# Shaping a nanobody against a PTS subunit IIB

The target is subunit IIB of a lactose/cellobiose PTS sugar transporter from Bacillota. The site consists mainly of a helix, a neighboring strand and the loop joining them.

Target sequence: MKKIMLVCSAGMSTSLLVKKMQVAALDQGKQVEIFAIAESEVKNHTDVNAVLLGPQVRFLLGKITDMLAKNSIPVEVIGSVNYGTMNGDAVLKQAYEIMKE

Starting nanobody: QVQLVESGGGLVQAGDSLRLACAASGITSNIQVFGWFRQAPGKEREYIARIEVGDGTAYYADSVKGRYTISRDNAKNTAYLQMNSLKPEDTANYYCAAIRLPITRSAVVATNYWGQGTQVTVSS

Predicted complex (target, then binder):
């Protein structure tokens, strides 16, 4: 089972995005766990396949990439338009693209 | 932590109706979506329908629009699929799925769960 971790600031919009991503995964028949956490929790989740950062924490990209480099975990910032529109399908697609490199 | 058990499958004739049920058990709090899928022999799994547990909004694949109705009974943690005007090409293993979305102080987690399936066979 694939695991996708989002690193976002706290808020109600994060739960909606996670839900919309999982609805898109369900519609495609994909088995995936999708979860969102604060930056302080990233070190506790080194068993994930991809990490996506919310645009508000874009400044953390280098830090989190370095933290996860030894586990070969890809890290990317969520596209600002897709995040702002809560486009779960596009964000899910972004995650799968960086996993398959 | 969530188990989904489908029931109501069987052998029917073209033109018949069937009603499938999907009962959720275990930790069923925060189930937000039920879905139905099918897989015919030699084909990929096909999305059929999904329903929002909260407000009952339903969505359907074009292949079954007008013939199938998804519903839910929140008190029983059960989703239903009413299938009318069945055709031989509806023959498949039908799977229930659910999305559970618990929110904690430190995390939002979304997990999908799948049942084992129930066989529907439509003879001409």
């Amino acid at each position: 089972m694939k695991k996708i971790m989002l690193v976002c600031s706290a808020g109600m919009s994060t739960s909606l995005l996670v839900k919309k991503m999982q609805v898109a995964a369900l519609d495609q028949g994909k088995q995936v766990e999708i979860f969102a956490i604060a930056e302080s929790e990233v070190k506790n989740h080194t068993d994930v396949n991809a990490v996506l950062l919310g645009p508000q924490v874009r400044f953390l990209l280098g830090k989190i990439t370095d933290m996860l480099a030894k586990n070969s975990i890809p890290v990317e910032v969520i596209g600002s338009v897709n995040y702002g529109t809560m486009n779960g399908d596009a964000v899910l697609k972004q995650a799968y693209e960086i996993m398959k490199e | 932590q969530v188990q989904l058990v489908e029931s109501g499958g069987g052998l029917v004739q073209a033109g018949d109706s069937l009603r499938l049920a999907c009962a959720a058990s275990g930790i069923t709090s925060n189930i937000q979506v039920f879905g139905w899928f099918r897989q015919a022999p030699g084909k990929e799994r096909e999305y059929i329908a999904r329903i929002e547990v909260g407000d009952g909004t339903a969505y359907y694949a074009d292949s079954v629009k007008g013939r199938y109705t998804i519903s839910r009974d929140n008190a029983k943690n059960t989703a239903y699929l009413q299938m009318n005007s069945l055709k031989p090409e509806d023959t498949a293993n039908y799977y229930c799925a659910a999305i559970r979305l618990p929110i904690t102080r430190s995390a939002v987690v979304a997990t999908n769960y799948w049942g084992q399936g129930t066989q529907v066979t439509v003879s001409s």

All structures and binding effects described here are predicted by computation, not measured in a laboratory. Numbering runs sequentially along each chain, without an antibody scheme. Each round makes substitutions in the parent sequence, the best binder so far, and is compared with it.

## CDR3 along the target's strand and helix

What does Q32Y/V109E/A110Y do? The binder's Gln32 hydrogen-bonds to target Lys19, Val109 rests on target Glu33 and Phe35, and Ala110 lies against target Gln22 while pairing backbones with Ile34. The variant is strongly disfavored by the calculation and has no reliable pose. Repulsion between glutamates or added bulk could contribute.

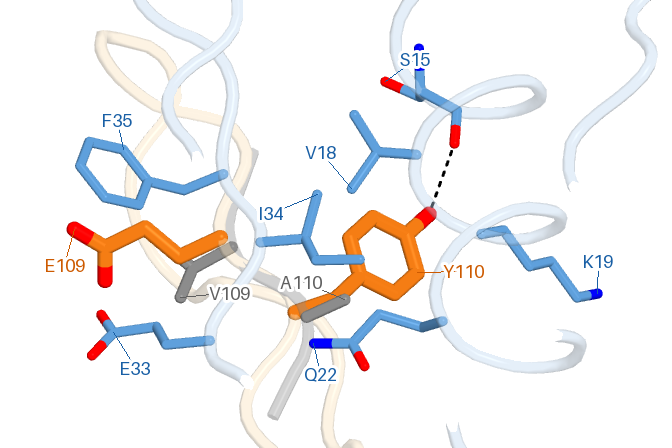
A110Y and V109E near target Gln22, Glu33 and Phe35, with old side chains gray, new ones orange and target residues blue. Throughout, dashed lines are the polar contacts of just the one model drawn; the description keeps to bonds found in a majority of the models.

How does I99Y fare? The binder's Ile99 sits against Gln22, Val23 and Leu26 of the target helix. This variant is predicted to bind far more weakly. Its placement is uncertain, but a tyrosine ring is probably too large here.

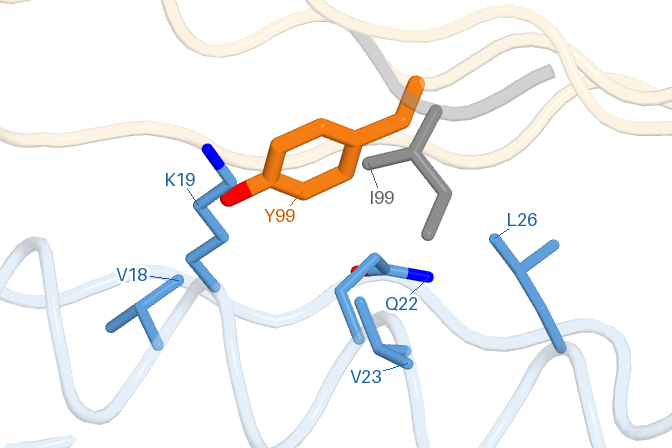
I99Y beside target Gln22, Val23 and Leu26.

What comes of Q32D/A107I? The binder's Gln32 bonds to target Lys19, while Ala107 only grazes target Ala36 and Ile37. Predicted binding is about the same, so the parent sequence stays. Asp32 forms a salt bridge with target Lys19 and Ile107 reaches target Phe35 and Ile37, yet these contacts bring no net gain.

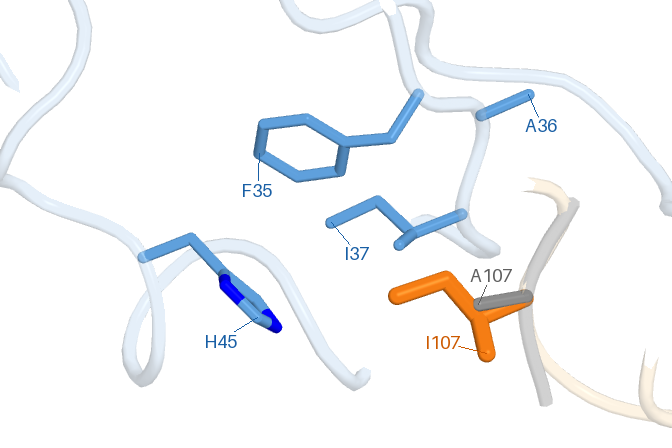
A107I beside target Phe35, Ala36 and Ile37.

What about A97K/A110V? These binder alanines touch target Leu26 and Gln22, respectively. The calculation heavily disfavors the pair and finds no dependable pose. A long, charged lysine may suit the leucine poorly, or a branched valine may crowd the backbone pairing.

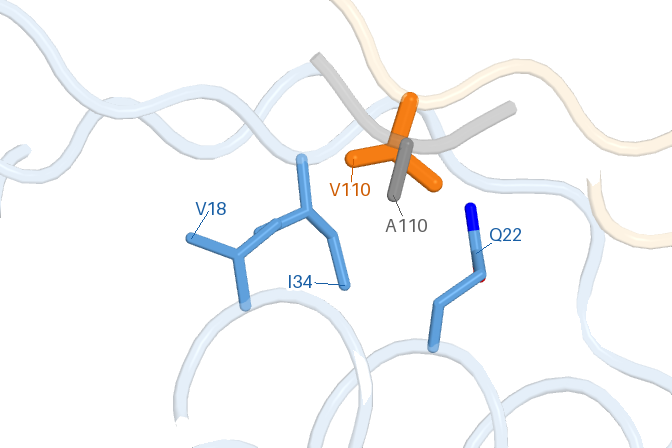
A110V laid onto the parent's pose, with target Val18, Gln22 and Ile34.

How does the interface respond to I99M/V108F? The binder's Ile99 meets the target helix, and Val108 touches target Ser15 and Val18 while pairing backbones with Ala36. Predicted binding is much weaker. No trustworthy arrangement emerges, and either the longer methionine or the aromatic ring might hold the proteins apart.

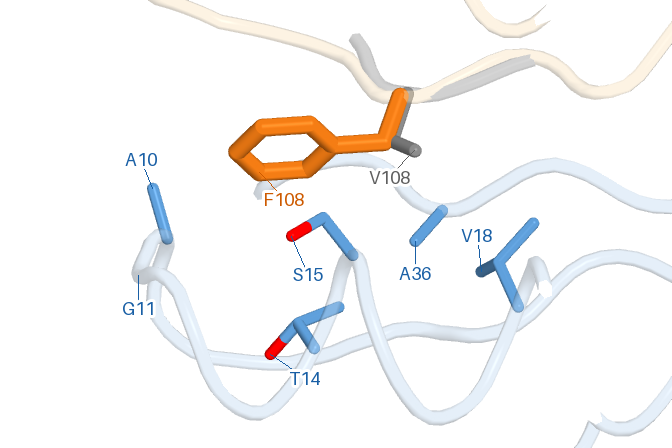
V108F near target Ser15, Val18 and Ala36.

What happens with S106G/A110R? The binder's Ser106 brushes target Ala36, Ile37 and Ala38, and the Ala110 backbone bonds to target Gln22 and Ile34. This round is strongly disfavored by the calculation, with the pose unresolved. Glycine may loosen the loop, and arginine may be hard to accommodate.

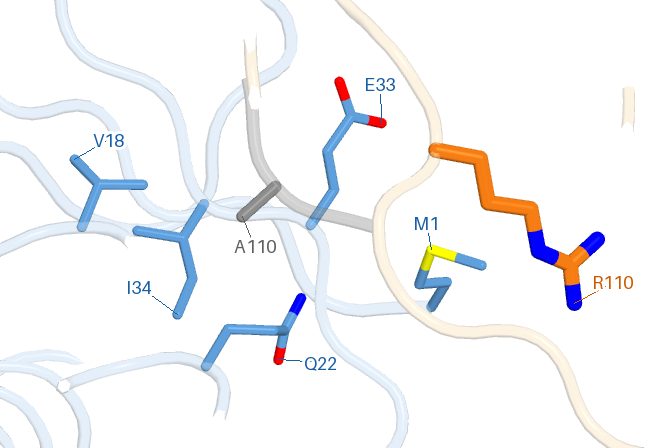
A110R laid onto the parent's pose, with target Gln22, Glu33 and Ile34.

Where does A107V/V109I/A110L lead? Along the target strand, the binder's Ala107 skims Ala36 and Ile37, its Val109 covers Glu33 and Phe35, and its Ala110 pairs with Ile34. The variant is predicted to bind far more weakly and cannot be placed reliably. Enlarging all three side chains may disturb the strand pairing.

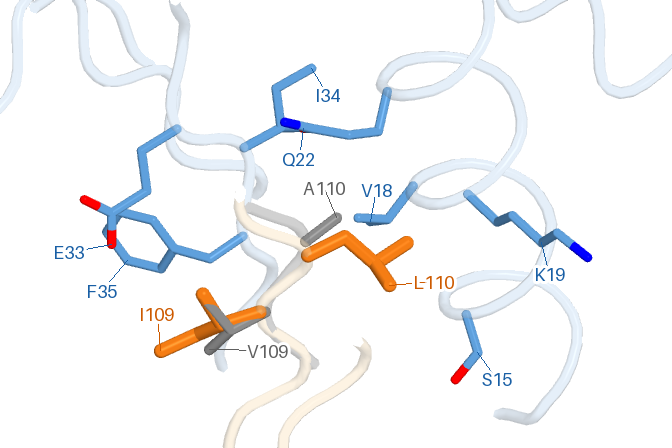
A110L and V109I near target Gln22, Glu33, Ile34 and Phe35.

What is the effect of V108Q/A110Y? The binder's Val108 and Ala110 make backbone hydrogen bonds with target Ala36 and Ile34, respectively. Predicted binding weakens. Tyr110 keeps its backbone bonds and lies on target Val18, Lys19 and Gln22, so a large residue can fit. Gln108 hydrogen-bonds to target Ser15 but loses the Ala36 pairing, and the binder's Gln32 and Leu101 leave target Lys19. These losses probably outweigh the gains.

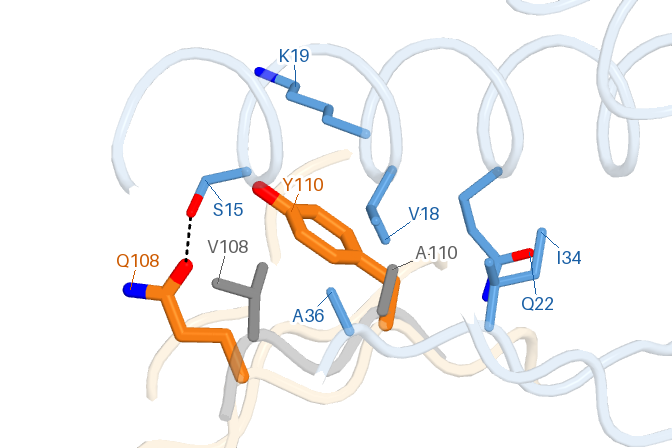
A110Y and V108Q with target Ser15, Val18, Lys19 and Gln22.

## The two ends of the target helix

What does Q32W/N112Y change? The binder's Gln32 hydrogen-bonds to target Lys19, and Asn112 to target Gln22 and the Lys30 backbone. The calculation strongly disfavors the pair and yields no credible pose. Trading two amides for large rings plausibly sacrifices those bonds.

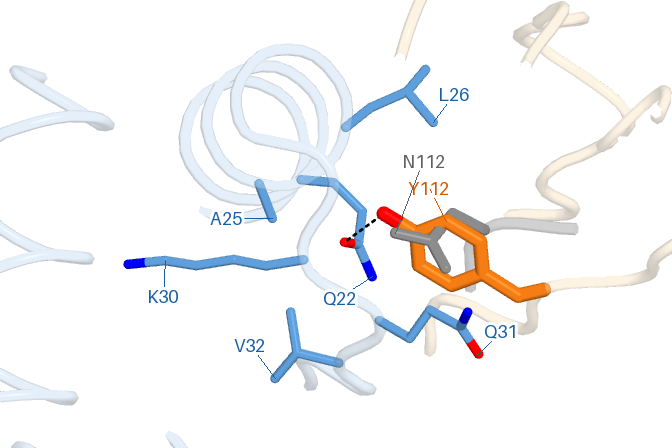
N112Y near target Gln22, Leu26 and Lys30.

How does L101I compare? The binder's Leu101 leans on target Lys19. The variant is predicted to bind more tightly and becomes the parent sequence. Ile101 touches the same lysine, so the contacts do not explain the gain. Branching closer to the backbone may steady the loop.

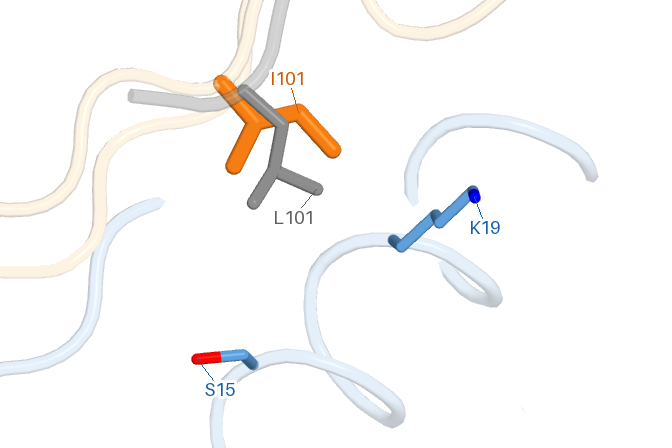
L101I beside target Ser15 and Lys19.

And V108L? The binder's Val108 nestles against target Ser15 and Val18, its backbone bonded to Ala36. This substitution is predicted to weaken binding and is dropped. Leu108 retains all those contacts, which suggests a subtler cause, perhaps valine's compact shape or its preference for strands.

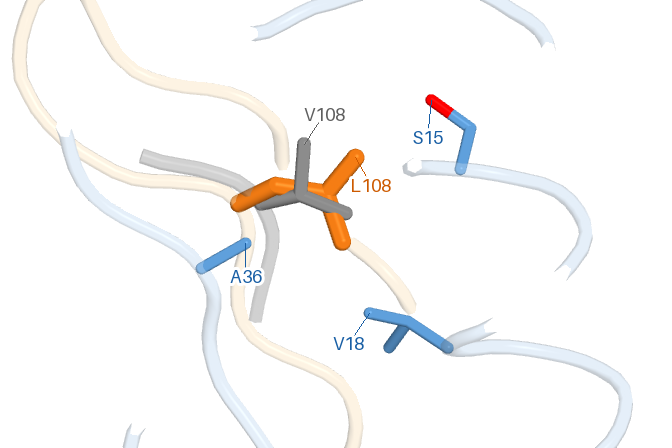
V108L beside target Ser15, Val18 and Ala36.

## The patch around target Val23 and Leu26

What follows from A97G/I99V/T111N? The binder's Ala97 and Ile99 both touch target Leu26, with Ile99 also reaching Gln22 and Val23. Its Thr111 only skirts target Met1, Gln22, Val32 and Glu33. The calculation favors the trio, which is carried forward.

Gly97 now scarcely meets target Leu26, Val99 keeps target Gln22 and Leu26, and Asn111 hydrogen-bonds to target Glu33. Elsewhere, the binder's Arg50 regains the starting design's salt bridge with target Asp27, and Asn112 adds a backbone hydrogen bond to target Gln31. Smaller side chains may let the helix settle, or the Asn111 bond may matter more.

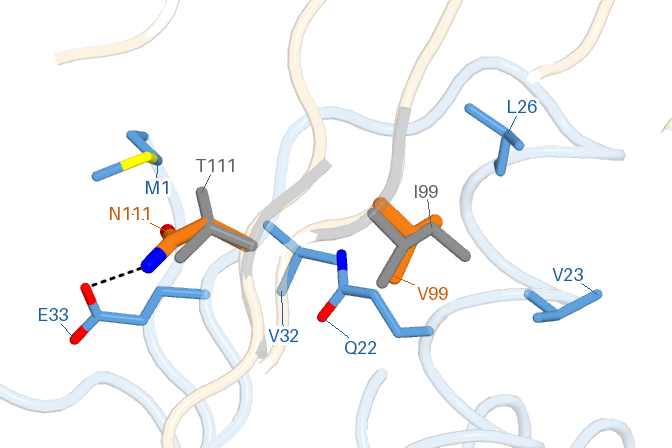
I99V and T111N with target Gln22, Leu26 and Glu33.

What does G35M/P102V bring? The binder's Gly35, in CDR1, hardly reaches target Leu26, and Pro102 has no lasting target contact. Predicted binding tightens, and both substitutions join the parent sequence. Met35 lies across target Val23 and Leu26, while Val102 still lacks a steady partner. The binder's Val33 gains contact with target Lys19 and Val23, although its Gln32 hydrogen bond and Arg50 salt bridge disappear. Methionine plausibly fills a hydrophobic gap, but Val102 could also help by reshaping the loop.

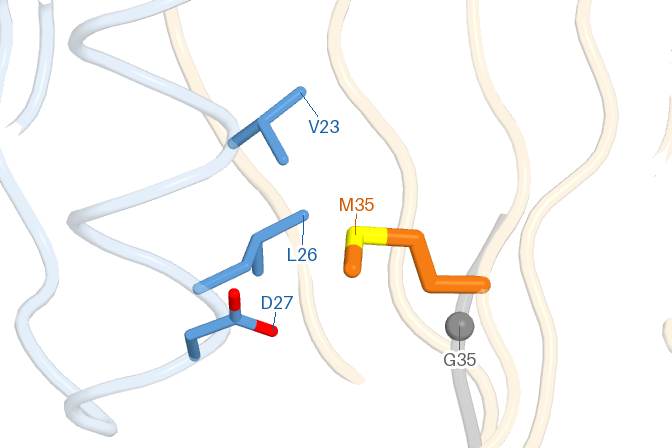
G35M beside target Val23, Leu26 and Asp27.

## The charged edges at target Lys19 and Glu33

How does E52Q/V109P turn out? The binder's Glu52 forms a salt bridge with target Lys19, and Val109 rests on target Glu33 and Phe35. The variant is predicted to bind much more weakly. Gln52 keeps a hydrogen bond to the lysine, while Pro109 merely brushes target Ile34 and Phe35. The binder also loses Ala110's packing against target Gln22 and Asn111's bond to target Glu33. Proline may distort the strand, and losing the charge pair may also cost.

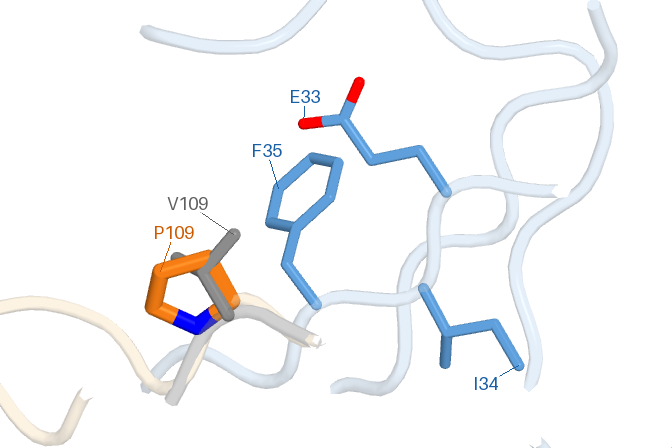
V109P beside target Glu33, Ile34 and Phe35.

What results from E52A/G97R? The binder's Glu52 pairs with target Lys19, and Gly97 sits at the fringe of target Leu26. The calculation strongly disfavors this round and gives no secure pose. Alanine cannot make the salt bridge, and arginine may crowd the helix.

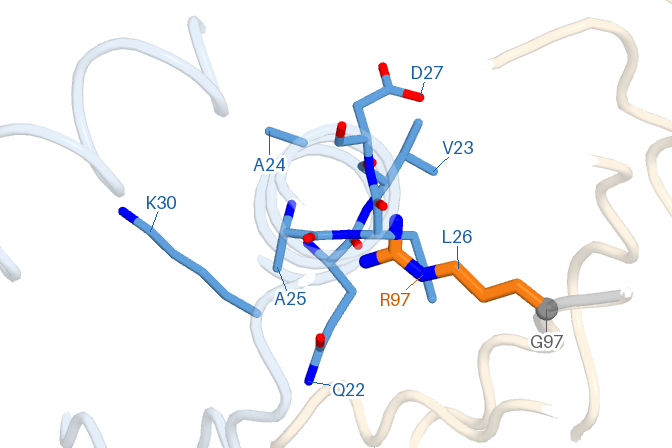
G97R laid onto the parent's pose, with target Val23, Leu26 and Asp27.

What does R50I/N111R do? The binder's Arg50 lies against target Val23, and Asn111 bonds to target Glu33. Predicted binding is weaker, so the parent sequence stands. Ile50 hardly reaches target Val23, and Arg111 rests on target Met1 instead of pairing with Glu33. The binder's Val99 gains target Val23, but its Val33 leaves target Lys19 and Ala110 loses its bond to target Gln22. Reach and geometry seem to matter more here than simply matching charge or hydrophobicity.

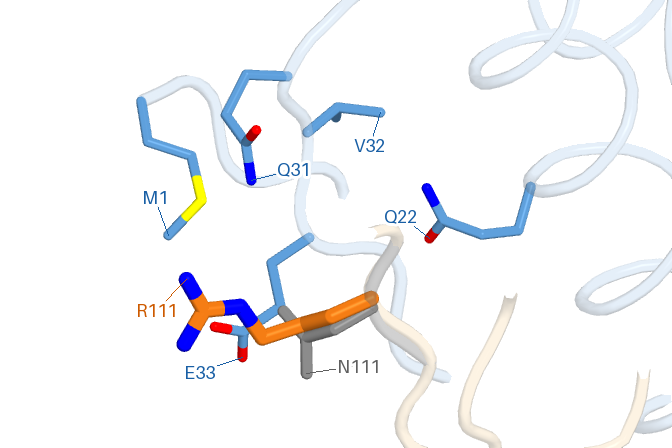
N111R near target Met1, Gln22 and Glu33.

## The whole interface

The best design carries G35M/A97G/I99V/L101I/P102V/T111N. It is predicted to bind far more tightly than the starting nanobody, with a confidently modelled interface.

Final sequence: QVQLVESGGGLVQAGDSLRLACAASGITSNIQVFMWFRQAPGKEREYIARIEVGDGTAYYADSVKGRYTISRDNAKNTAYLQMNSLKPEDTANYYCGAVRIVITRSAVVANNYWGQGTQVTVSS

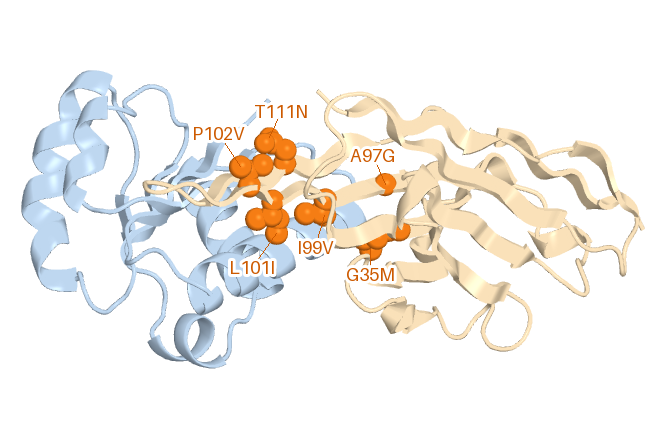
The final complex, with the target pale blue, the binder pale orange and side chains that differ from the start as orange spheres.

What does this target want from a binder? The predictions favor a CDR3 that pairs backbones with target Ile34 and Ala36, using compact Val108, Val109 and Ala110. Over target Val23 and Leu26, they favor a hydrophobic surface built from the binder's Val33, Met35, Phe37, Val99 and Trp114, with a very small residue at 97.

Target Lys19 is best served by the binder's acidic Glu52 and branched Ile101, the only improvement isolated as a single substitution. Short amides at binder positions 111 and 112 supply hydrogen bonds to target Glu33 and Gln22, respectively.

The predictions disfavor tyrosine at binder position 99 and leucine at 108. Larger residues at 110, long basic ones at 97, proline at 109 and removal of the charge at 52 also look worth avoiding, though that evidence comes only from combined substitutions.